An isoleucine on a short helix sits in the middle of the site we are looking at today, flanked by a tyrosine and an arginine, with a cysteine-rich loop nearby. It belongs to our target, a cysteine-rich CPCC domain-containing protein from Sphingomonadales. Our binder is an antibody Fv. The structures and binding outcomes you will hear about are all computational estimates, and none has been measured.

The target: MSHDAPFKRCCPCCDNRTLDEHADYEICPVCFWEDDGQDDESANEIWGGANGDISLTAARQNYIRIGAADPKNLRHVRAPTEAEAAR

The starting antibody: VH: QVQLKESGPGLVAPSQSLSITCTVSGFSLTRAAFNWVRQPPEKGLEWLGMIWFDGNTNYNSALKSRLSITKDNSKSQVFLKMNSLQTDDTARYYCAMVYDGDGFHYWGQGTLVTVSA VL: NIMMTQSPSSLAVSAGEKVTMSCKSSQSLLDEEVELIALAWYQQKPGQSPKLLIYWASRRYSGVPDRFTGSGSGTDFTLTINSVQTEDLAVYYCHQSLSGHTFGGGTKLEIK

Folding the sequences together gives this model.
Amino acid sequence: MSHDAPFKRCCPCCDNRTLDEHADYEICPVCFWEDDGQDDESANEIWGGANGDISLTAARQNYIRIGAADPKNLRHVRAPTEAEAAR
Amino acid sequence: QVQLKESGPGLVAPSQSLSITCTVSGFSLTRAAFNWVRQPPEKGLEWLGMIWFDGNTNYNSALKSRLSITKDNSKSQVFLKMNSLQTDDTARYYCAMVYDGDGFHYWGQGTLVTVSA
Amino acid sequence: NIMMTQSPSSLAVSAGEKVTMSCKSSQSLLDEEVELIALAWYQQKPGQSPKLLIYWASRRYSGVPDRFTGSGSGTDFTLTINSVQTEDLAVYYCHQSLSGHTFGGGTKLEIK
């Protein structure tokens, strides 16, 4: 089963394998970050949109602390599956 | 799979310094926070301090003057330094990882440090 | 500066019995910014590292059997084991993460 599935891409916020496409405005189902194309070089910037006024750096700290990119989305997040958390 | 392994000196004389290394595999140090916790023989757990993904640290206020936590992201290593050891610093020293808002769910096996003359 | 007090320090029960153990904090563990309770429970079997059981006071960590239940709020917390199994022999620690980190003194569970 796991050997038949395409490799998912890592979410830039939570690093779980939850995204199909790079920078396609997909919302990570684990941490609820919108993948707007922010990366390590732009991580301190605020790009807006669904992420509001949260930079990727702030979202990463929030995920470590509470399991969500933004506290406002706590009701929407979930634990990663074993496949999503695989490194 | 995520694994943490502590390595330290085993035996240390009083008044000397302790250095312990936590080697992390299966996870990037830039996406987690790492904690040091010790446990004296047949006693409870005592948190020593932590280092965040960006290098910021927090310490147990009672031990702060003797502790330094650092890391090397490229080597996947977290370091604990503790100065001015006394015999009551004898303990098993653990590193533990916070990843996703849960408590400390990845722990190393711990390394025993004995402080004796 | 948050103190954590566990009781009892030890207890012994027969397999199949229900066990409760208490953890009290010197101040509320509610993080009002996010409305989460910064309280966790750990199990440490003899010769092993601690293992996470419960986080946010009542959420079971992945793989933890459903006989383990965390409850409580404010300053008073309880870990309940509904039907104790022989492999549950361990010391149980509560842990606050609201301000720094503090572990309770532990409750040792023995099986008669």

HC and LC mark the antibody's heavy and light chains, each numbered sequentially. In the starting model, HC W52 and F53 lie against target Q61 and I64, and HC G101 makes backbone hydrogen bonds with target Y63 and I64. LC D31 and E33 pair with target R65, while LC V34, L36 and W56 cover a hydrophobic patch of target I66, P71 and L74.

Each mutant is built on, and compared with, the best design so far, which we call the reference.

## Mutant 1

Relative to the starting design, LC L36V seems to disfavor complex formation. The leucine, in CDR-L1, rests against target L74. Valine is a carbon shorter and may not reach the patch, but the mutant cannot be docked reliably, so that is an inference.

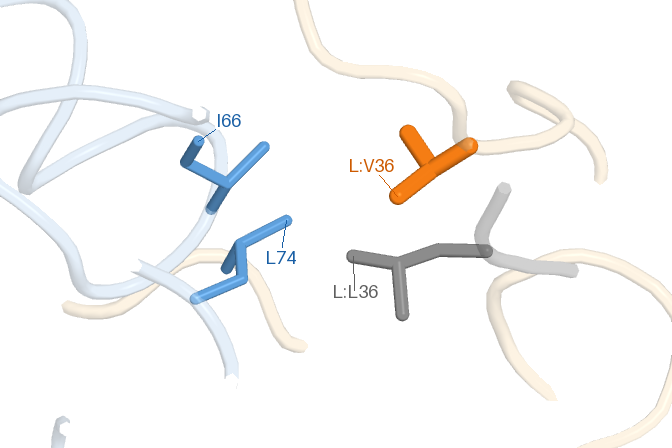
LC L36V near target I66 and L74, with the old side chain gray, the new one orange and target residues blue. Here and below, any dashes link polar atoms that lie close in one sampled model; the text counts only contacts that most of the models share.

## Mutant 2

Our calculations indicate that HC R31F strongly favors complex formation. The arginine, in CDR-H1, forms a salt bridge with target D15 but also sits near the positive target R60. Phenylalanine lies against target C13 and D15. Removing the repulsion and adding a flat surface against the loop probably outweighs losing the salt bridge, and LC V34's contact with target L74. This becomes the reference.

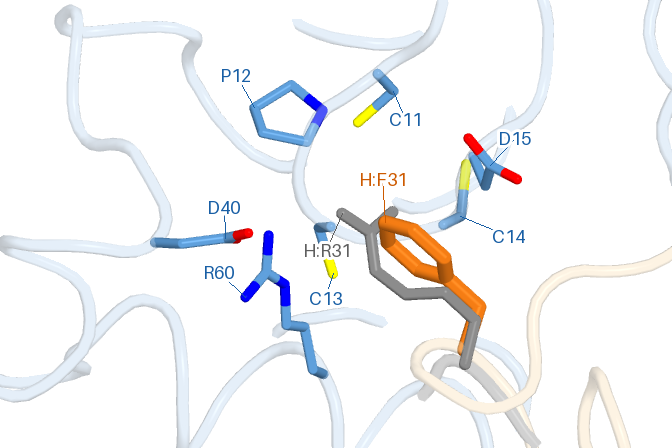
HC R31F beside target C13, D15 and R60.

## Mutant 3

With HC F27V+F31I+D100S, predicted affinity falls sharply. In the reference, HC F27 touches target R87, HC F31 the cysteine-rich loop, and HC D100 target Y63. All three side chains shrink and the model finds no dependable pose, so we cannot divide the blame.

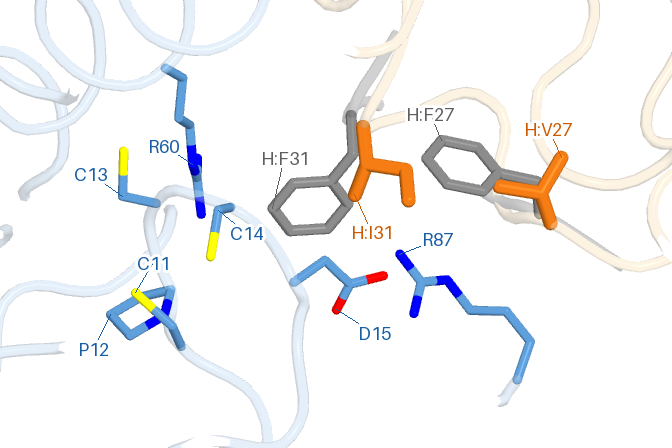
HC F31I and F27V, laid onto the reference pose, near target C13, D15 and R87.

## Mutant 4

Next is HC F53Q with LC D31T+L36F, and the computed verdict is neutral. In CDR-H2, glutamine keeps the phenylalanine's contacts with target R60, Q61 and I64 and hydrogen-bonds to the backbone of target T57, which HC D54 now touches too. Meanwhile LC T31 gives up the salt bridge to target R65, LC F36 keeps target I66 but loses L74, and LC V34 leaves target I66. Gains and losses may cancel. The reference stays.

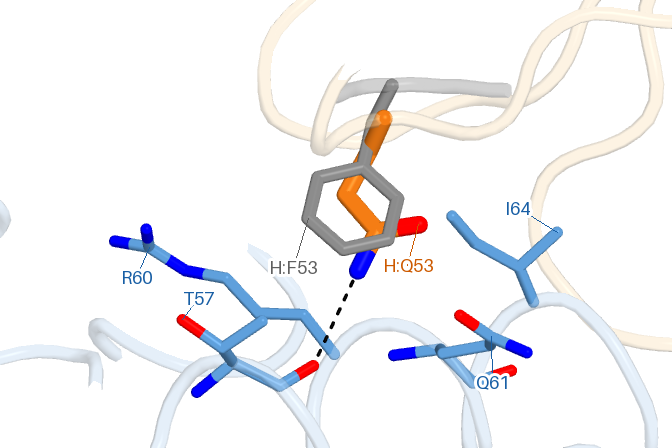
HC F53Q beside target T57, R60, Q61 and I64.

## Mutant 5

Compared with the reference, HC V98T appears to work against complex formation. Both residues only graze target I64 from CDR-H3, so the contacts do not explain the loss.

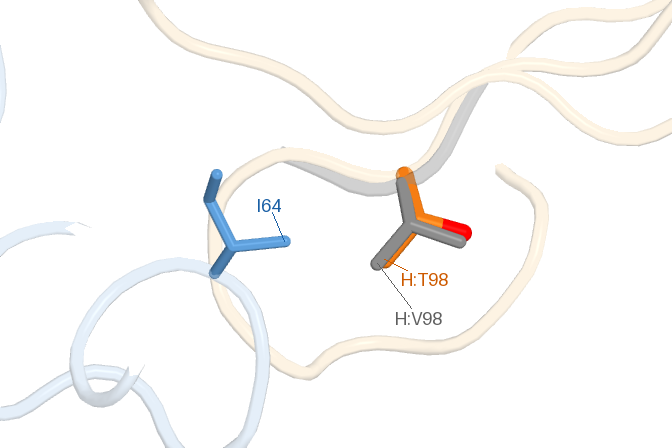
HC V98T beside target I64.

## Mutant 6

The calculations say that HC F31I+V98N with LC V34I strongly disfavors the complex, and no credible pose emerges. The original residues meet three parts of the target: HC F31 touches C13 and D15, HC V98 skims I64, and LC V34 covers I66 and P71. Both heavily penalized mutants so far contain HC F31I, though neither isolates it.

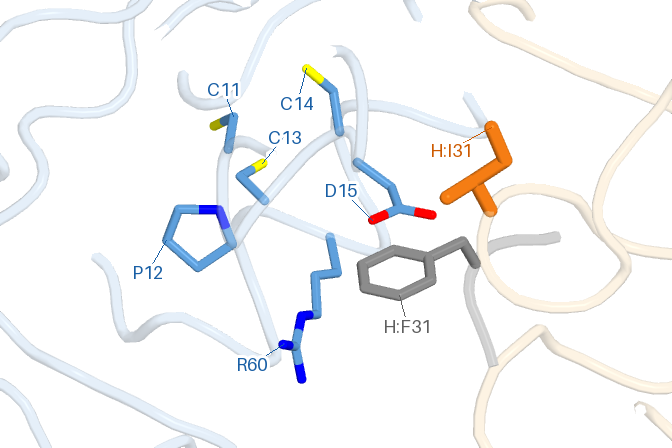
HC F31I near target C13, D15 and R60.

## Mutant 7

After LC E33D, predicted affinity is maintained. In this reference the glutamate has no persistent partner, and the shorter aspartate merely brushes target P71. The charge is preserved, and we keep the reference.

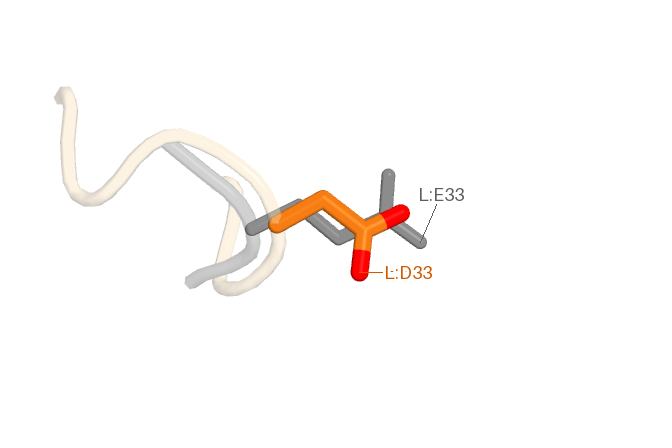
LC E33D, with no target residue close enough to draw.

## Mutant 8

For HC Y99P+D100S with LC D31G, the computed verdict is a large loss. We remove HC Y99's light touch on target Y63 and I64, the aspartate lying against target Y63, and a salt bridge to target R65. Proline and glycine could also reshape their loops, but without a trustworthy pose we cannot tell which change matters.

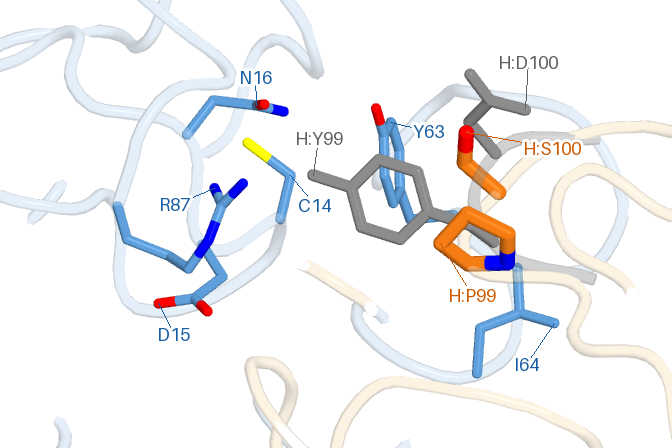
HC D100S and Y99P near target Y63, I64 and R87.

## Mutant 9

Against the reference, HC H105S seems to disfavor complex formation severely, and the antibody no longer docks convincingly. This CDR-H3 histidine has no steady contact with the target, so any effect is presumably indirect, perhaps through loop shape.

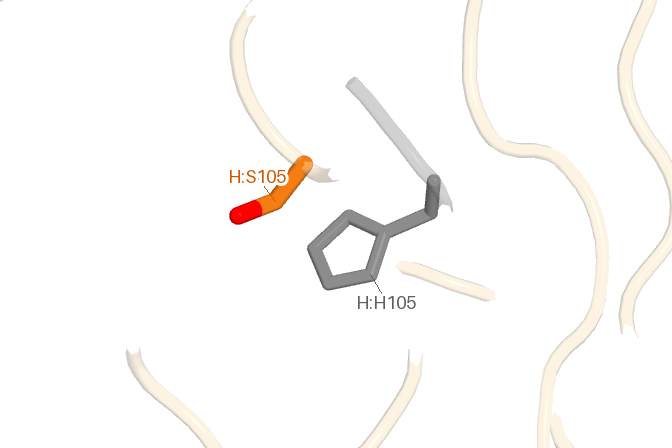
HC H105S, with no target residue close enough to draw.

## Mutant 10

Our calculations indicate that HC F104M favors complex formation. Neither side chain engages the target steadily, so the contacts offer no explanation. A flexible methionine might let the base of CDR-H3 settle differently. We carry it forward.

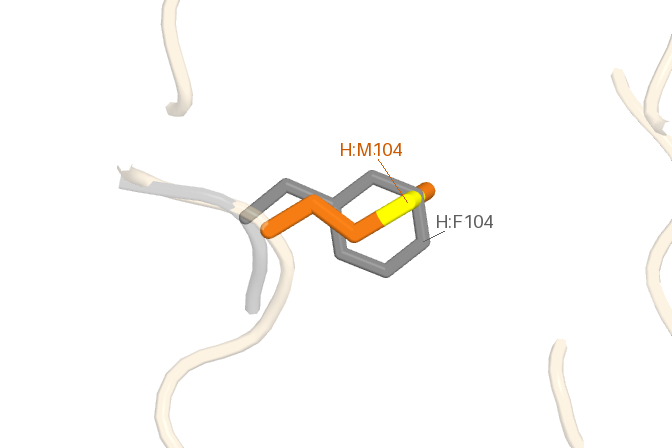
HC F104M, with no target residue close enough to draw.

## Mutant 11

With HC F31I alone, expected affinity drops steeply. Isoleucine still touches target D15 but loses C13. Hydrophobicity alone is evidently not enough, and the branched side chain probably lacks the ring's reach and flat face. This mutation could account for much of the loss in mutants 3 and 6.

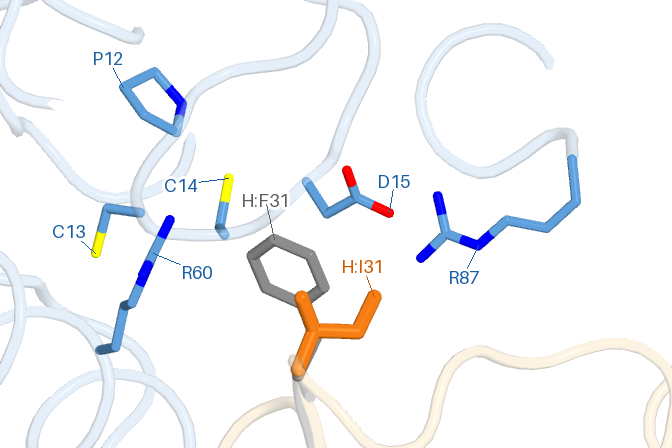
HC F31I beside target C13, D15 and R60.

## Mutant 12

For LC L36F alone, the predicted verdict is a loss. Leucine touches target I66 and L74, whereas phenylalanine keeps only I66. LC E33 gains a salt bridge to target R65 and a contact with P71, yet that does not compensate. With valine also scoring poorly, leucine's shape seems the best fit of the three.

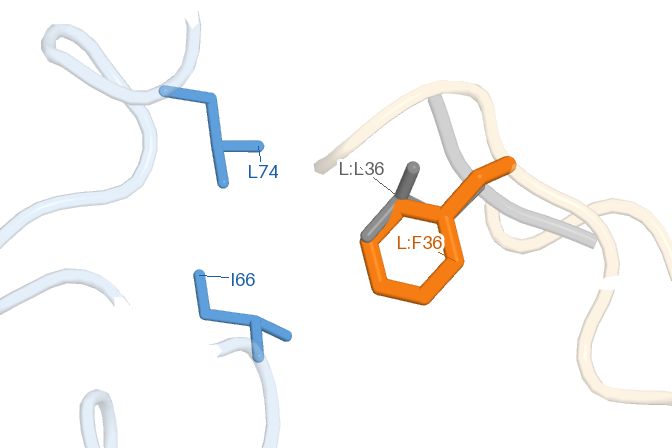
LC L36F beside target I66 and L74.

## Mutant 13

Relative to the reference, HC F53P seems to favor complex formation. Proline keeps target Q61 and I64 while letting go of T57 and R60. Its neighbors gain contacts: HC F31 reaches target R60, and HC D54 settles against target Q61 with a backbone hydrogen bond. A compact, rigid residue may let CDR-H2 sit closer to the helix. This is our new reference.

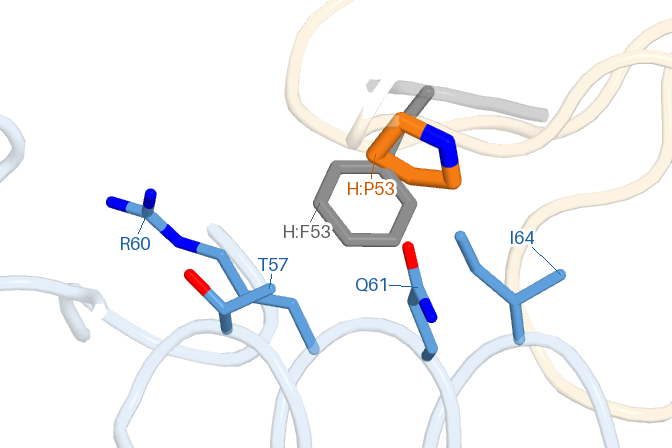
HC F53P beside target T57, R60, Q61 and I64.

## Mutant 14

The calculations find HC Y99W neutral toward complex formation. Tyrosine only skims target Y63, I64 and R87. Tryptophan hydrogen-bonds to the backbone of target C14 and lies against D15, N16, A85 and R87, while HC D100 gains a hydrogen bond to target Y63. The contacts do not tell us why all this brings no benefit, and we keep the tyrosine.

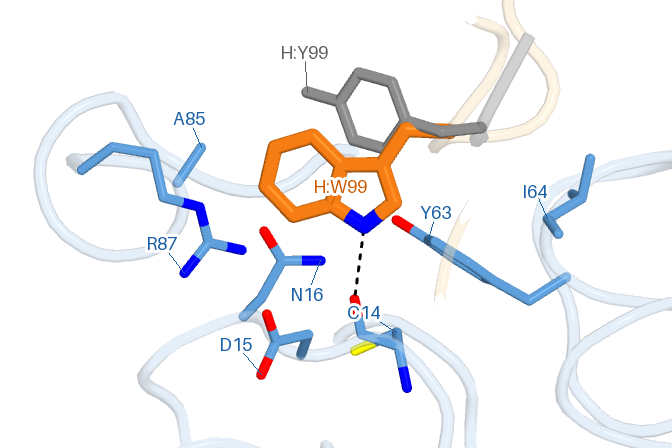
HC Y99W near target C14, D15, N16, A85 and R87.

## Mutant 15

Following HC A33I, modelled affinity decreases greatly. Alanine, in CDR-H1, just reaches target I64, and isoleucine presses against it. But HC W52 loses target I64, HC G101 loses its backbone bond to target Y63, and LC E33 loses its salt bridge to target R65. The extra bulk probably wedges the partners apart.

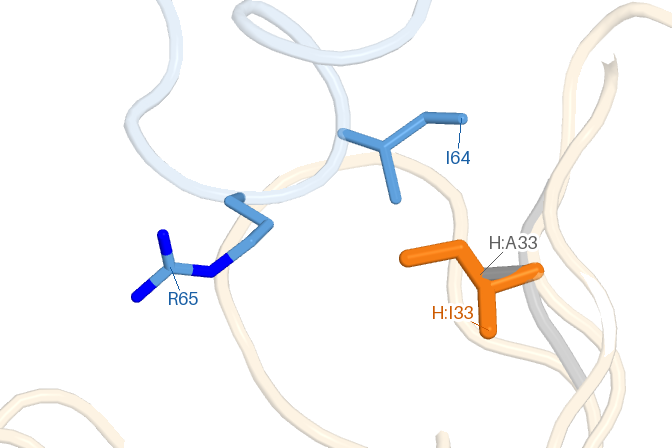
HC A33I beside target I64 and R65.

## Mutant 16

For HC V98T+D102S+H105S, the computed verdict is a gain. Threonine rests against target I64, as valine does in this reference, and HC positions 102 and 105 have no lasting target contact before or after, so the contacts leave the gain unexplained. Recall that HC V98T and H105S each fared badly alone, on an earlier reference. Their effects seem to depend on context, and we cannot credit HC D102S by itself. All three go forward.

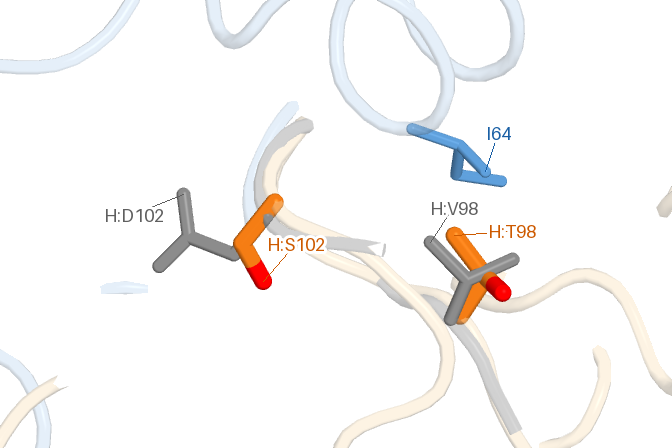
HC V98T and D102S, with target I64.

## Mutant 17

Compared with the reference, HC F31W appears to disfavor complex formation. Tryptophan keeps target D15 and R60 but trades C13 for P12. Elsewhere, HC T30 leaves target R60, HC D54 loses a hydrogen bond to target Q61, and LC E33 loses its salt bridge to target R65. The larger ring may shift the whole antibody.

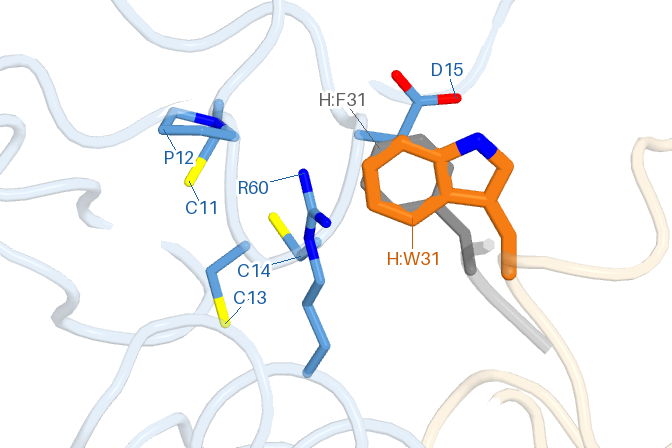
HC F31W beside target P12, C13, D15 and R60.

## The design and its target

Our best design is mutant 16, carrying HC R31F+F53P+V98T+D102S+F104M+H105S with the light chain unchanged. Its interface is modelled with confidence, and it is predicted to bind far better than the starting antibody.

Its sequence: VH: QVQLKESGPGLVAPSQSLSITCTVSGFSLTFAAFNWVRQPPEKGLEWLGMIWPDGNTNYNSALKSRLSITKDNSKSQVFLKMNSLQTDDTARYYCAMTYDGSGMSYWGQGTLVTVSA VL: NIMMTQSPSSLAVSAGEKVTMSCKSSQSLLDEEVELIALAWYQQKPGQSPKLLIYWASRRYSGVPDRFTGSGSGTDFTLTINSVQTEDLAVYYCHQSLSGHTFGGGTKLEIK

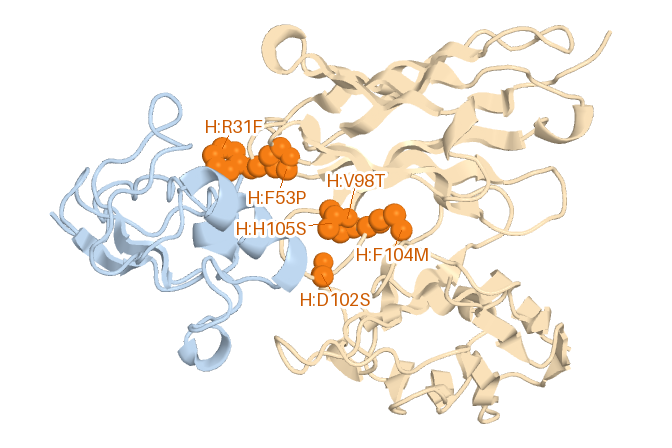
The final complex, with the target pale blue, the binder pale orange and side chains that differ from the start as orange spheres.

So what does this target want? At target C13, D15 and R60, the predictions favor phenylalanine at HC 31, the only residue tried there that reaches C13. Around target Q61, Y63 and I64, they favor a close fit: HC W52, a compact proline at HC 53, hydrogen bonds from HC D54, contacts from HC T98 and D100, and backbone pairing through HC G101, with a small residue at HC 33 leaving room.

On the light chain, the favored model keeps acidic LC D31 and E33 opposite target R65, although aspartate is tolerated at LC 33. Hydrophobic LC V34, L36 and W56 cover the patch around target I66, with leucine preferred at LC 36. Away from direct contact, the predictions favor HC M104, and support the serines at HC 102 and 105 only in combination with HC T98.

They argue against arginine, isoleucine or tryptophan at HC 31, valine or phenylalanine at LC 36, and added bulk at HC 33, where one firmer contact with target I64 comes at the expense of the contacts around it.